# Mutating a minibinder against a Rhizobium rhizogenes protein

The target is a gamma-glutamylcyclotransferase family protein from Rhizobium rhizogenes.

Target sequence: MILVVRREIPQMNHDNQIVFVYGTLKRGFANHDILTNARYAGTAVTMDPYPLIISESWNVPVVVDEVGSGYRVEGELFSVPLLDLKIMDEFEDVGRTQGYIRKRIVVEIVSGDQLTAWIYMKLREQIGQIKSDFLRAYPAINDYVPESLRGTA

Starting binder: QRDDLEYYIDAFQNAEDPEDAISAFRKLLEFIRENGLDEEFEYSPEFQELLRRFRYYWKNKKYFRRRR

In silico complex, binder last:
Amino acid sequence: MILVVRREIPQMNHDNQIVFVYGTLKRGFANHDILTNARYAGTAVTMDPYPLIISESWNVPVVVDEVGSGYRVEGELFSVPLLDLKIMDEFEDVGRTQGYIRKRIVVEIVSGDQLTAWIYMKLREQIGQIKSDFLRAYPAINDYVPESLRGTA
Amino acid sequence: QRDDLEYYIDAFQNAEDPEDAISAFRKLLEFIRENGLDEEFEYSPEFQELLRRFRYYWKNKKYFRRRR
Repeated sequence: MILVVRREIPQMNHDNQIVFVYGTLKRGFANHDILTNARYAGTAVTMDPYPLIISESWNVPVVVDEVGSGYRVEGELFSVPLLDLKIMDEFEDVGRTQGYIRKRIVVEIVSGDQLTAWIYMKLREQIGQIKSDFLRAYPAINDYVPESLRGTA
Repeated sequence: QRDDLEYYIDAFQNAEDPEDAISAFRKLLEFIRENGLDEEFEYSPEFQELLRRFRYYWKNKKYFRRRR
């Protein structure tokens, strides 16, 4: 059958975008304040597993676009206005050398419902040798080095 | 409407430090949303330049705050 049964995934409306964040953009984390105009929309986990690693130089949490490895990543959903998504793209260096990519994935919320959300991740080729364990969640106690401090060493 | 928009753009572009610039940019975005202008700005070259300027202030805000 061309169509058996389709589970309709709730779609982001064209006015607001749903973003899944797993790292320093989470509530109470170092860079959350860039999301001032965003609305918290609860916790979620990725439907598919991905590697969530900690980069060595600056202890940056990174989800790697290598579906099927690692764990279902735990994170938070935010509803962001359309132009605020562009701010996030600039913050994540989308389109710049070594910047994040932004893609759509499916996440599962507490109710068990699925929805499509944006995520910022890096391609496998952007990542060197992975030496850390894969994580389910980025911990509140961490050694993250904010970008403003990276030039003082 | 356009005169009000230019006011918010000018406030952002004339800000002297990162905290004022960031606050002014957020007010500009709020004005854009309240007036339904989001789609007009999404891919505009002018908005992309404002974003690059915002990124500069955001990335450097701690250097400007060292005096405290």

All structures and binding changes here come from a model's predictions for each variant, not from measurements.

## Round 1: positions 32 and 55

In this model, I to H at position 32 with R to Y at position 55 appears to leave the binder far worse at binding. The starting design remains the template, the best design so far. Its I32 rests against target L83, while its R55 hydrogen-bonds to the backbone of target E90 and forms a salt bridge with D93. The variant cannot be placed reliably on the target, and neither mutation can be singled out.

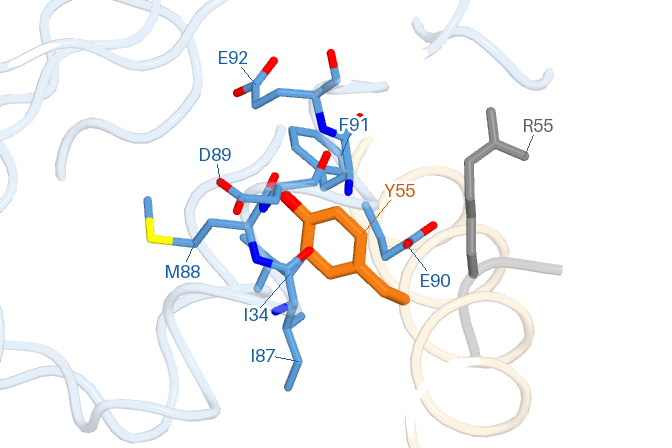
R to Y at position 55, with the variant overlaid on the earlier pose near target I87, E90 and F91 (old side chain gray, new one orange, target residues blue). Throughout, dashed lines are the polar contacts of just the one model drawn; the text counts only contacts that most of the models share.

## Round 2: position 38

D to E at position 38 is predicted to leave the binder sticking about as tightly as before. Binder D38 only grazes target L82 and L83, whereas the longer glutamate reaches L83. The pose shifts and binder E42 and R55 lose contacts, which may offset that gain. The template is unchanged.

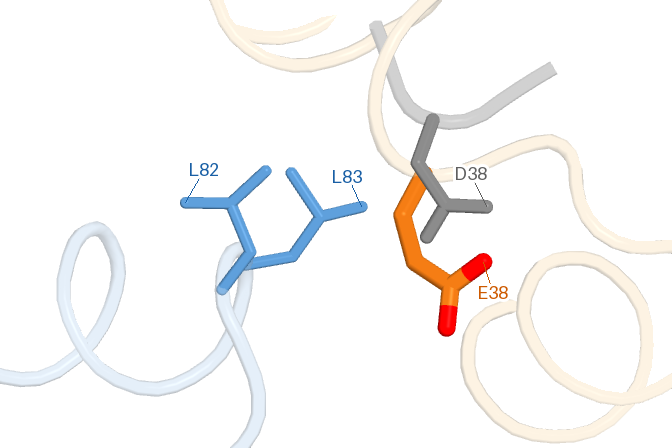
D to E at position 38, beside target L82 and L83.

## Round 3: position 59

Against the template, K to H at position 59 wins on predicted binding by a wide margin. Binder K59, in the fourth helix, forms a salt bridge with target E147. Histidine replaces this with a hydrogen bond and also lies against target F91, so its polar ring plausibly suits a spot where acidic and aromatic groups meet. As the pose shifts, binder F54 also reaches F91 and Q48 hydrogen-bonds to target E90, although some other contacts lapse. H59 is carried forward.

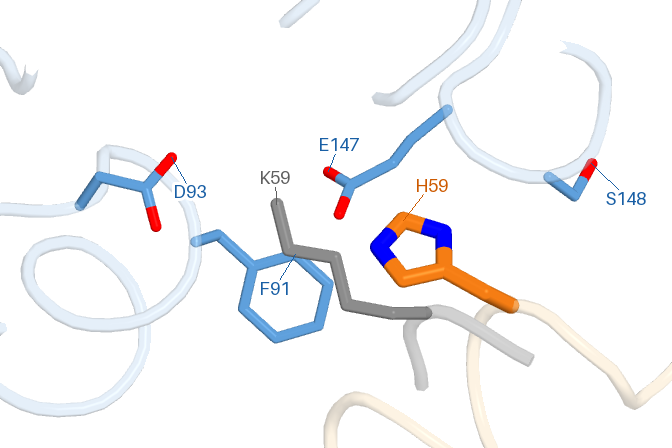
K to H at position 59, with target F91, D93, E147 and S148.

## Round 4: positions 42 and 51

With E to A at position 42 and L to I at position 51, the predicted complex is tighter than the template's. Binder A42 still touches target L82 and K86, though it lacks the backbone hydrogen bond E42 made to K86. Binder I51 meets the same target residues as leucine: K86, I87 and E90. Binder L29 regains contact with target I87. A closer nonpolar fit is possible, but the credit cannot be divided. Both mutations join the template.

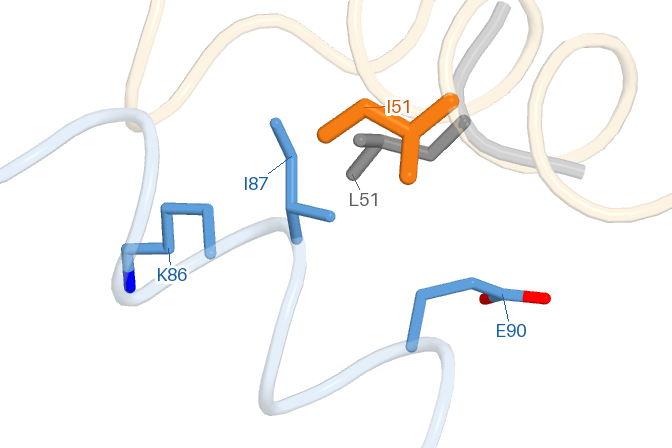
L to I at position 51, against target K86, I87 and E90.

## Round 5: positions 42 and 55

Versus the template, the variant with A to L at position 42 and R to W at position 55 is predicted to be a much weaker binder. Binder L42 barely reaches the target. W55 gives up arginine's salt bridges to target E90, D93 and E147 and spreads across I34, I87, E90 and F91. The pose shifts, and binder F25 and F54 leave target I87. Added bulk may displace the binder, but either mutation could be responsible. Neither is kept.

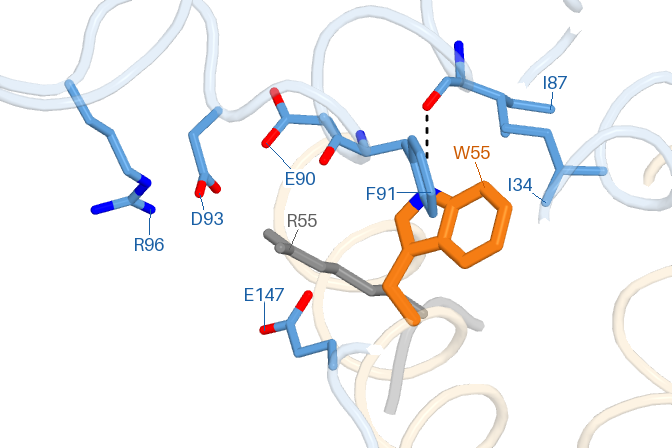
R to W at position 55, among target I34, I87, E90, F91 and E147.

## Round 6: position 58

In this model, W to M at position 58 appears to leave the binder worse at binding. Both side chains touch target D33, I34 and F91, and binder K61 even recovers a salt bridge with D33. The contacts alone do not explain the decline, though flexible methionine may cover this patch less well than a broad, rigid ring system. W58 stays.

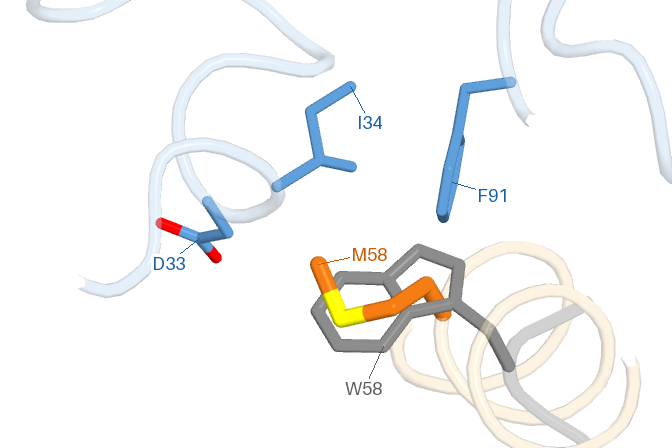
W to M at position 58, facing target D33, I34 and F91.

## Round 7: position 52

R to N at position 52 is predicted to make the binder stick far less tightly. Binder R52 sits near the similarly charged target R96, so removing it might seem helpful. However, asparagine only brushes target E90, binder R55 loses its salt bridge with E90, and binder H59 leaves target F91. Arginine may support this part of the interface indirectly, though the size of the effect is not fully explained. R52 is retained.

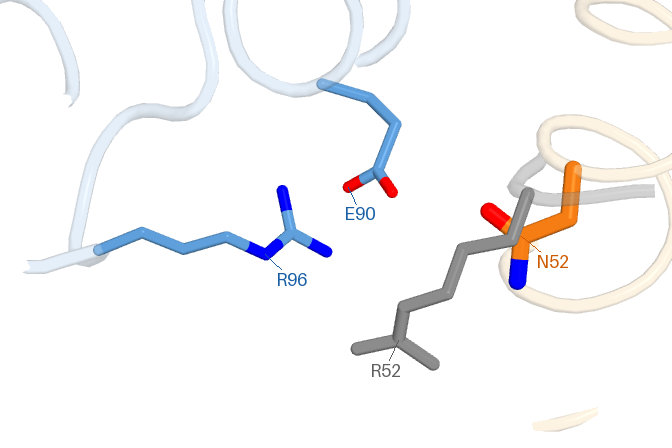
R to N at position 52, near target E90 and R96.

## Round 8: positions 38 and 43

Against the template, D to E at position 38 with Y to D at position 43 is a predicted tie. Binder E38 again reaches target L83. Binder Y43 skims target L82 and K86, and aspartate skims only K86. Both positions appear peripheral, and the template stands.

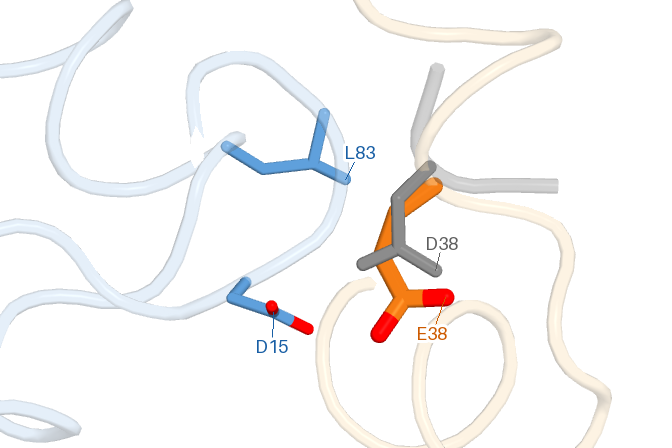
D to E at position 38, with target D15 and L83.

## Round 9: position 41

The modelled complex bearing F to Y at position 41 is likely no different in strength from the template's. Either ring makes only glancing contact with target L83, and the added hydroxyl finds no partner on the target. Small gains and losses elsewhere seem to cancel. F41 remains.

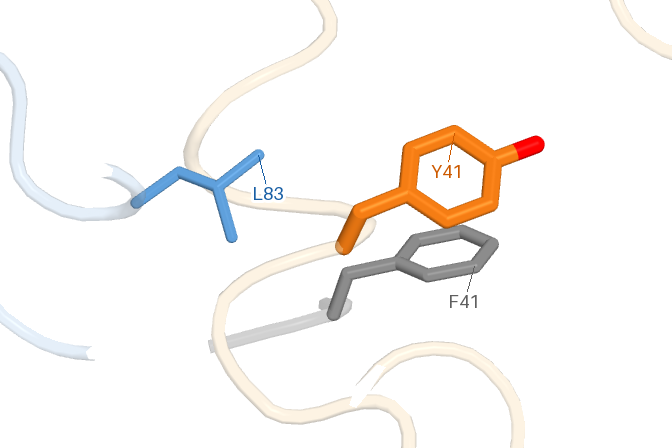
F to Y at position 41, beside target L83.

## Round 10: positions 51 and 58

Versus the template, the variant with I to L at position 51 and W to F at position 58 is predicted to be the weaker binder. Both positions keep their target neighbors, but binder L29 loses target I87 and binder Q48 loses its hydrogen bond to target E90. A smaller ring at 58 being unfavorable would agree with round 6, but the return to leucine could also matter. I51 and W58 stay.

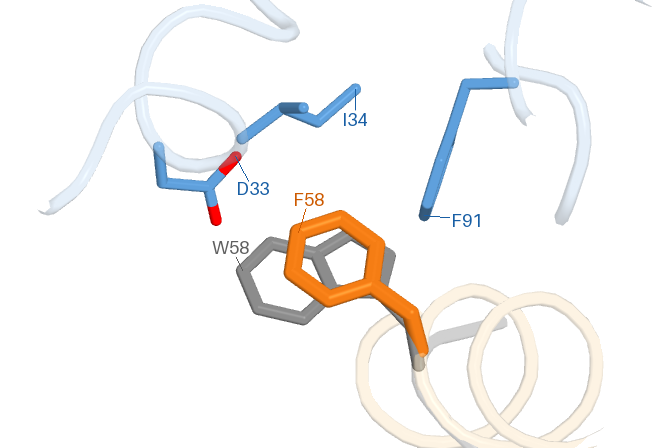
W to F at position 58, against target D33, I34 and F91.

## Round 11: position 55

In this model, R to V at position 55 appears to leave the binder better at binding. Valine keeps contact with target E90 and F91 while giving up the hydrogen bond to the E90 backbone and the salt bridges to E90, D93 and E147. It also removes a positive charge near target R96. Meanwhile, binder L29 gains a backbone hydrogen bond to target N37.

The salt bridges are thus dispensable, and a compact nonpolar side chain may fit best here. That would agree with the earlier tyrosine and tryptophan variants, although each carries a second mutation. V55 enters the template.

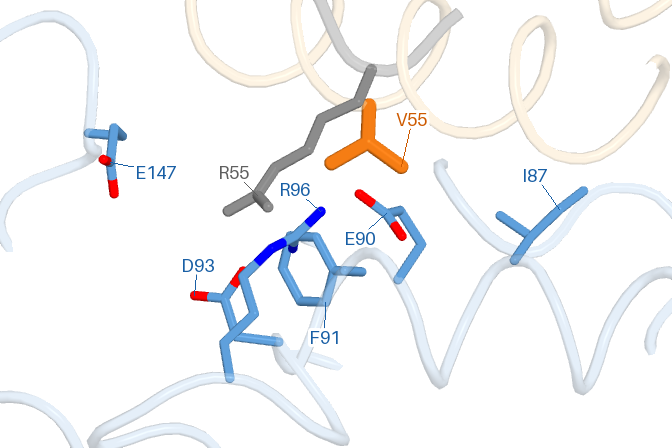
R to V at position 55, surrounded by target E90, F91, D93, R96 and E147.

## Round 12: positions 4 and 39

D to E at position 4 with E to R at position 39 is expected to leave the binder sticking much as before. Position 4, in the first helix, has no lasting target contact in either form. Binder E39 lies near acidic target D15; arginine removes that pairing of like charges but only grazes target H14. Neither mutation is adopted.

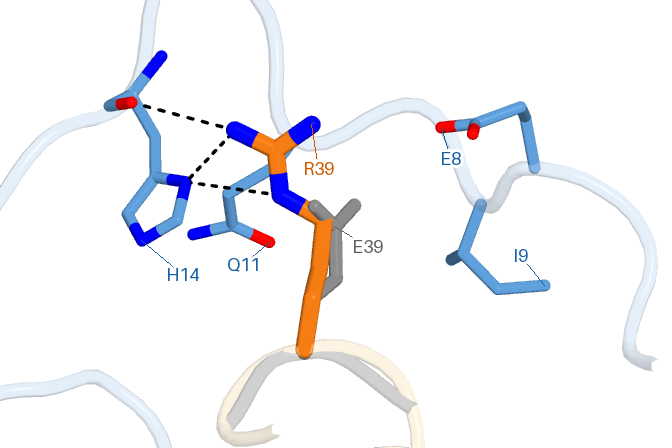
E to R at position 39, with the old binder overlaid on the new pose near target E8, I9, Q11 and H14.

## Round 13: position 43

Against the template, Y to D at position 43, now alone, ties on predicted binding. Binder Y43 leans on target L82, whereas aspartate makes slight contact with K86 and forms no salt bridge. As in round 8, the ring seems expendable. The template keeps Y43.

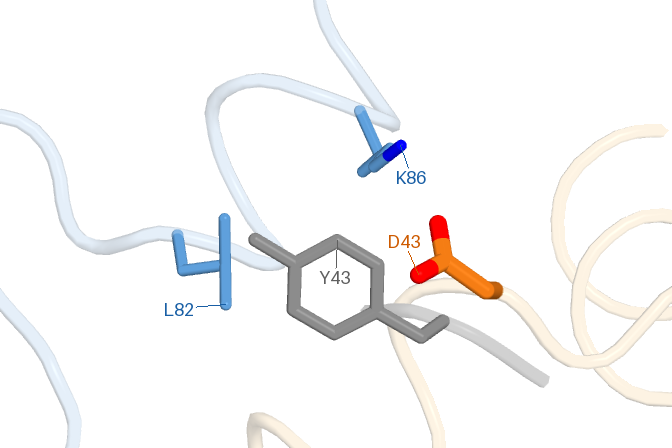
Y to D at position 43, near target L82 and K86.

## Round 14: position 33

With R to Q at position 33, the predicted complex is about as tight as the template's. Glutamine preserves the contacts of binder R33 with target N37 and P81 but loses its hydrogen bond to N16, and the pose shifts. Neither that bond nor the positive charge appears essential. R33 remains.

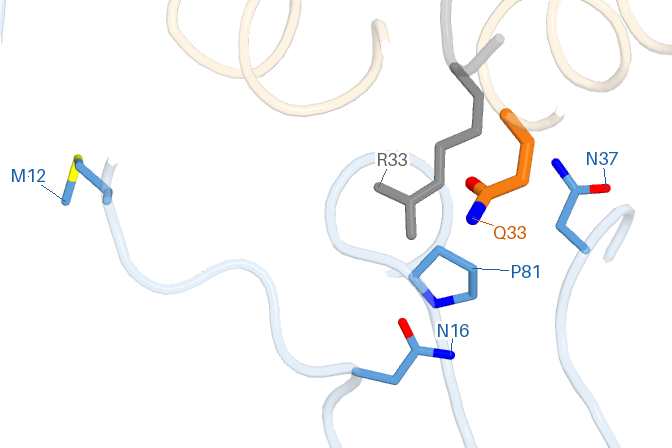
R to Q at position 33, with target M12, N16, N37 and P81.

## Round 15: position 26

Versus the template, the variant with H in place of R at position 26 is predicted to be an equally good binder. Binder R26 touches target D33 and T36 and hydrogen-bonds to the D33 backbone. Histidine lets go of D33 and hydrogen-bonds to T36 instead, apparently an even exchange. The template is unchanged.

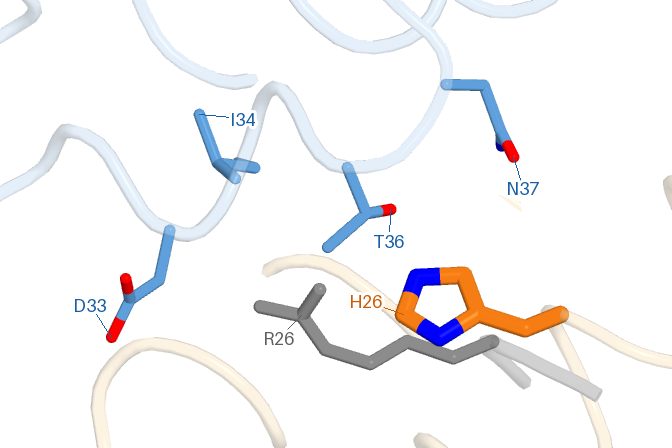
R to H at position 26, alongside target D33, I34, T36 and N37.

## Round 16: position 29

In this model, L to A at position 29 appears to leave the binder no better or worse at binding. Alanine loses leucine's contacts with target L83 and I87 but keeps T36 and the backbone hydrogen bond to N37. Binder F25 gains contact with target T36 and I87, perhaps compensating. L29 stays.

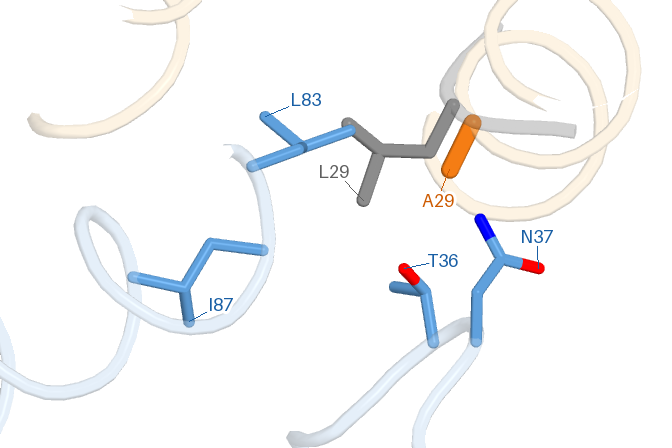
L to A at position 29, facing target T36, N37, L83 and I87.

## Round 17: position 29

L to F at position 29 is predicted to make the binder stick less tightly. Phenylalanine keeps leucine's nonpolar contacts and extends to target N37 and D84, but the backbone hydrogen bond to N37 disappears. Since alanine and leucine both make that bond, the ring may be too bulky to let the second helix sit close. The mutation is dropped.

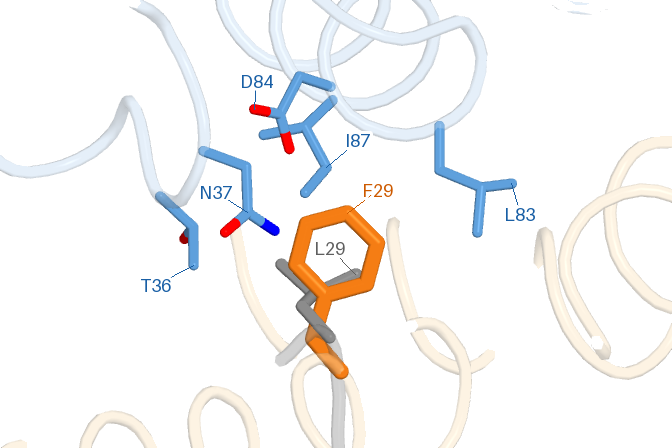
L to F at position 29, among target T36, N37, L83, D84 and I87.

## Round 18: position 63

Against the template, Y to F at position 63 is a predicted tie on binding. This binder loop residue moves from target P146 to S148 on losing its hydroxyl, which suggests a loosely constrained contact. Y63 is retained.

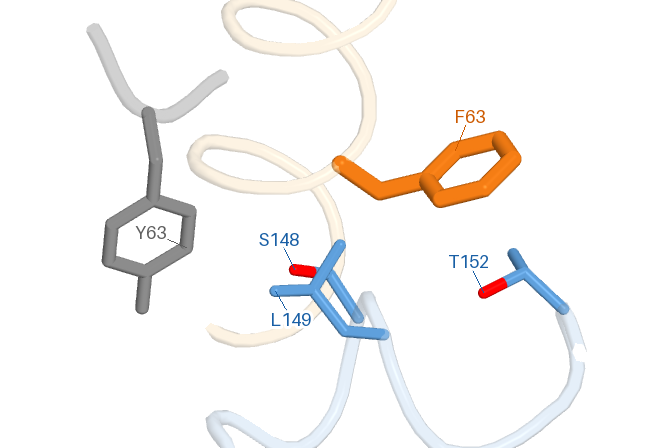
Y to F at position 63, with the old binder overlaid on the new pose near target S148, L149 and T152.

## The best design

The best design comes from round 11 and carries E to A at position 42, L to I at position 51, R to V at position 55 and K to H at position 59. Its modelled interface is confident, and it is predicted to bind far better than the starting design.

Final binder: QRDDLEYYIDAFQNAEDPEDAISAFRKLLEFIRENGLDEEFAYSPEFQELIRRFVYYWHNKKYFRRRR

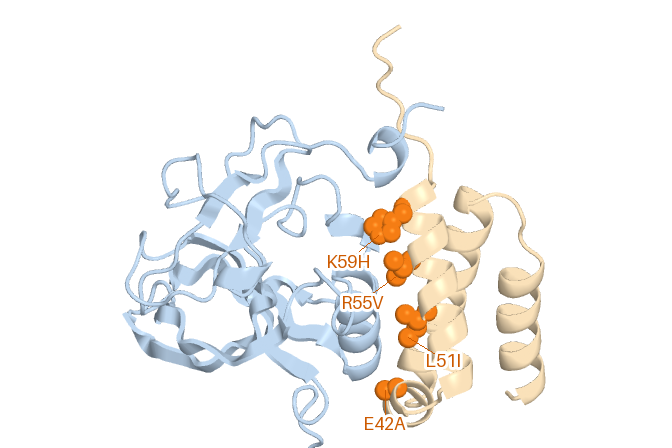
The whole final complex, with the target pale blue, the binder pale orange and side chains that differ from the start as orange spheres.

## What the predictions favor

The binder's fourth helix appears to carry the interface, across target I34, I87, E90 and F91. The predictions favor histidine at 59 beside target F91 and E147, tryptophan at 58 over target D33, I34 and F91, and compact valine at 55. They also favor arginine at 52, which in the final model forms a salt bridge with target E90 despite the nearby R96. Alanine at 42 and isoleucine at 51 are favored as a pair.

Binder L29, I32, F41 and F47 cover target L83, and position 29 suits a small or medium aliphatic side chain. Positions 4, 26, 33, 38, 39, 41, 43 and 63 tolerate the substitutions tried without predicted benefit.

The predictions argue against phenylalanine at 29, asparagine at 52 and methionine at 58. Large aromatics at 55 and phenylalanine at 58 are also suspect, though tested only alongside other mutations. On this target, the predictions favor well-fitted side chains around F91 over preserving every salt bridge or adding bulk.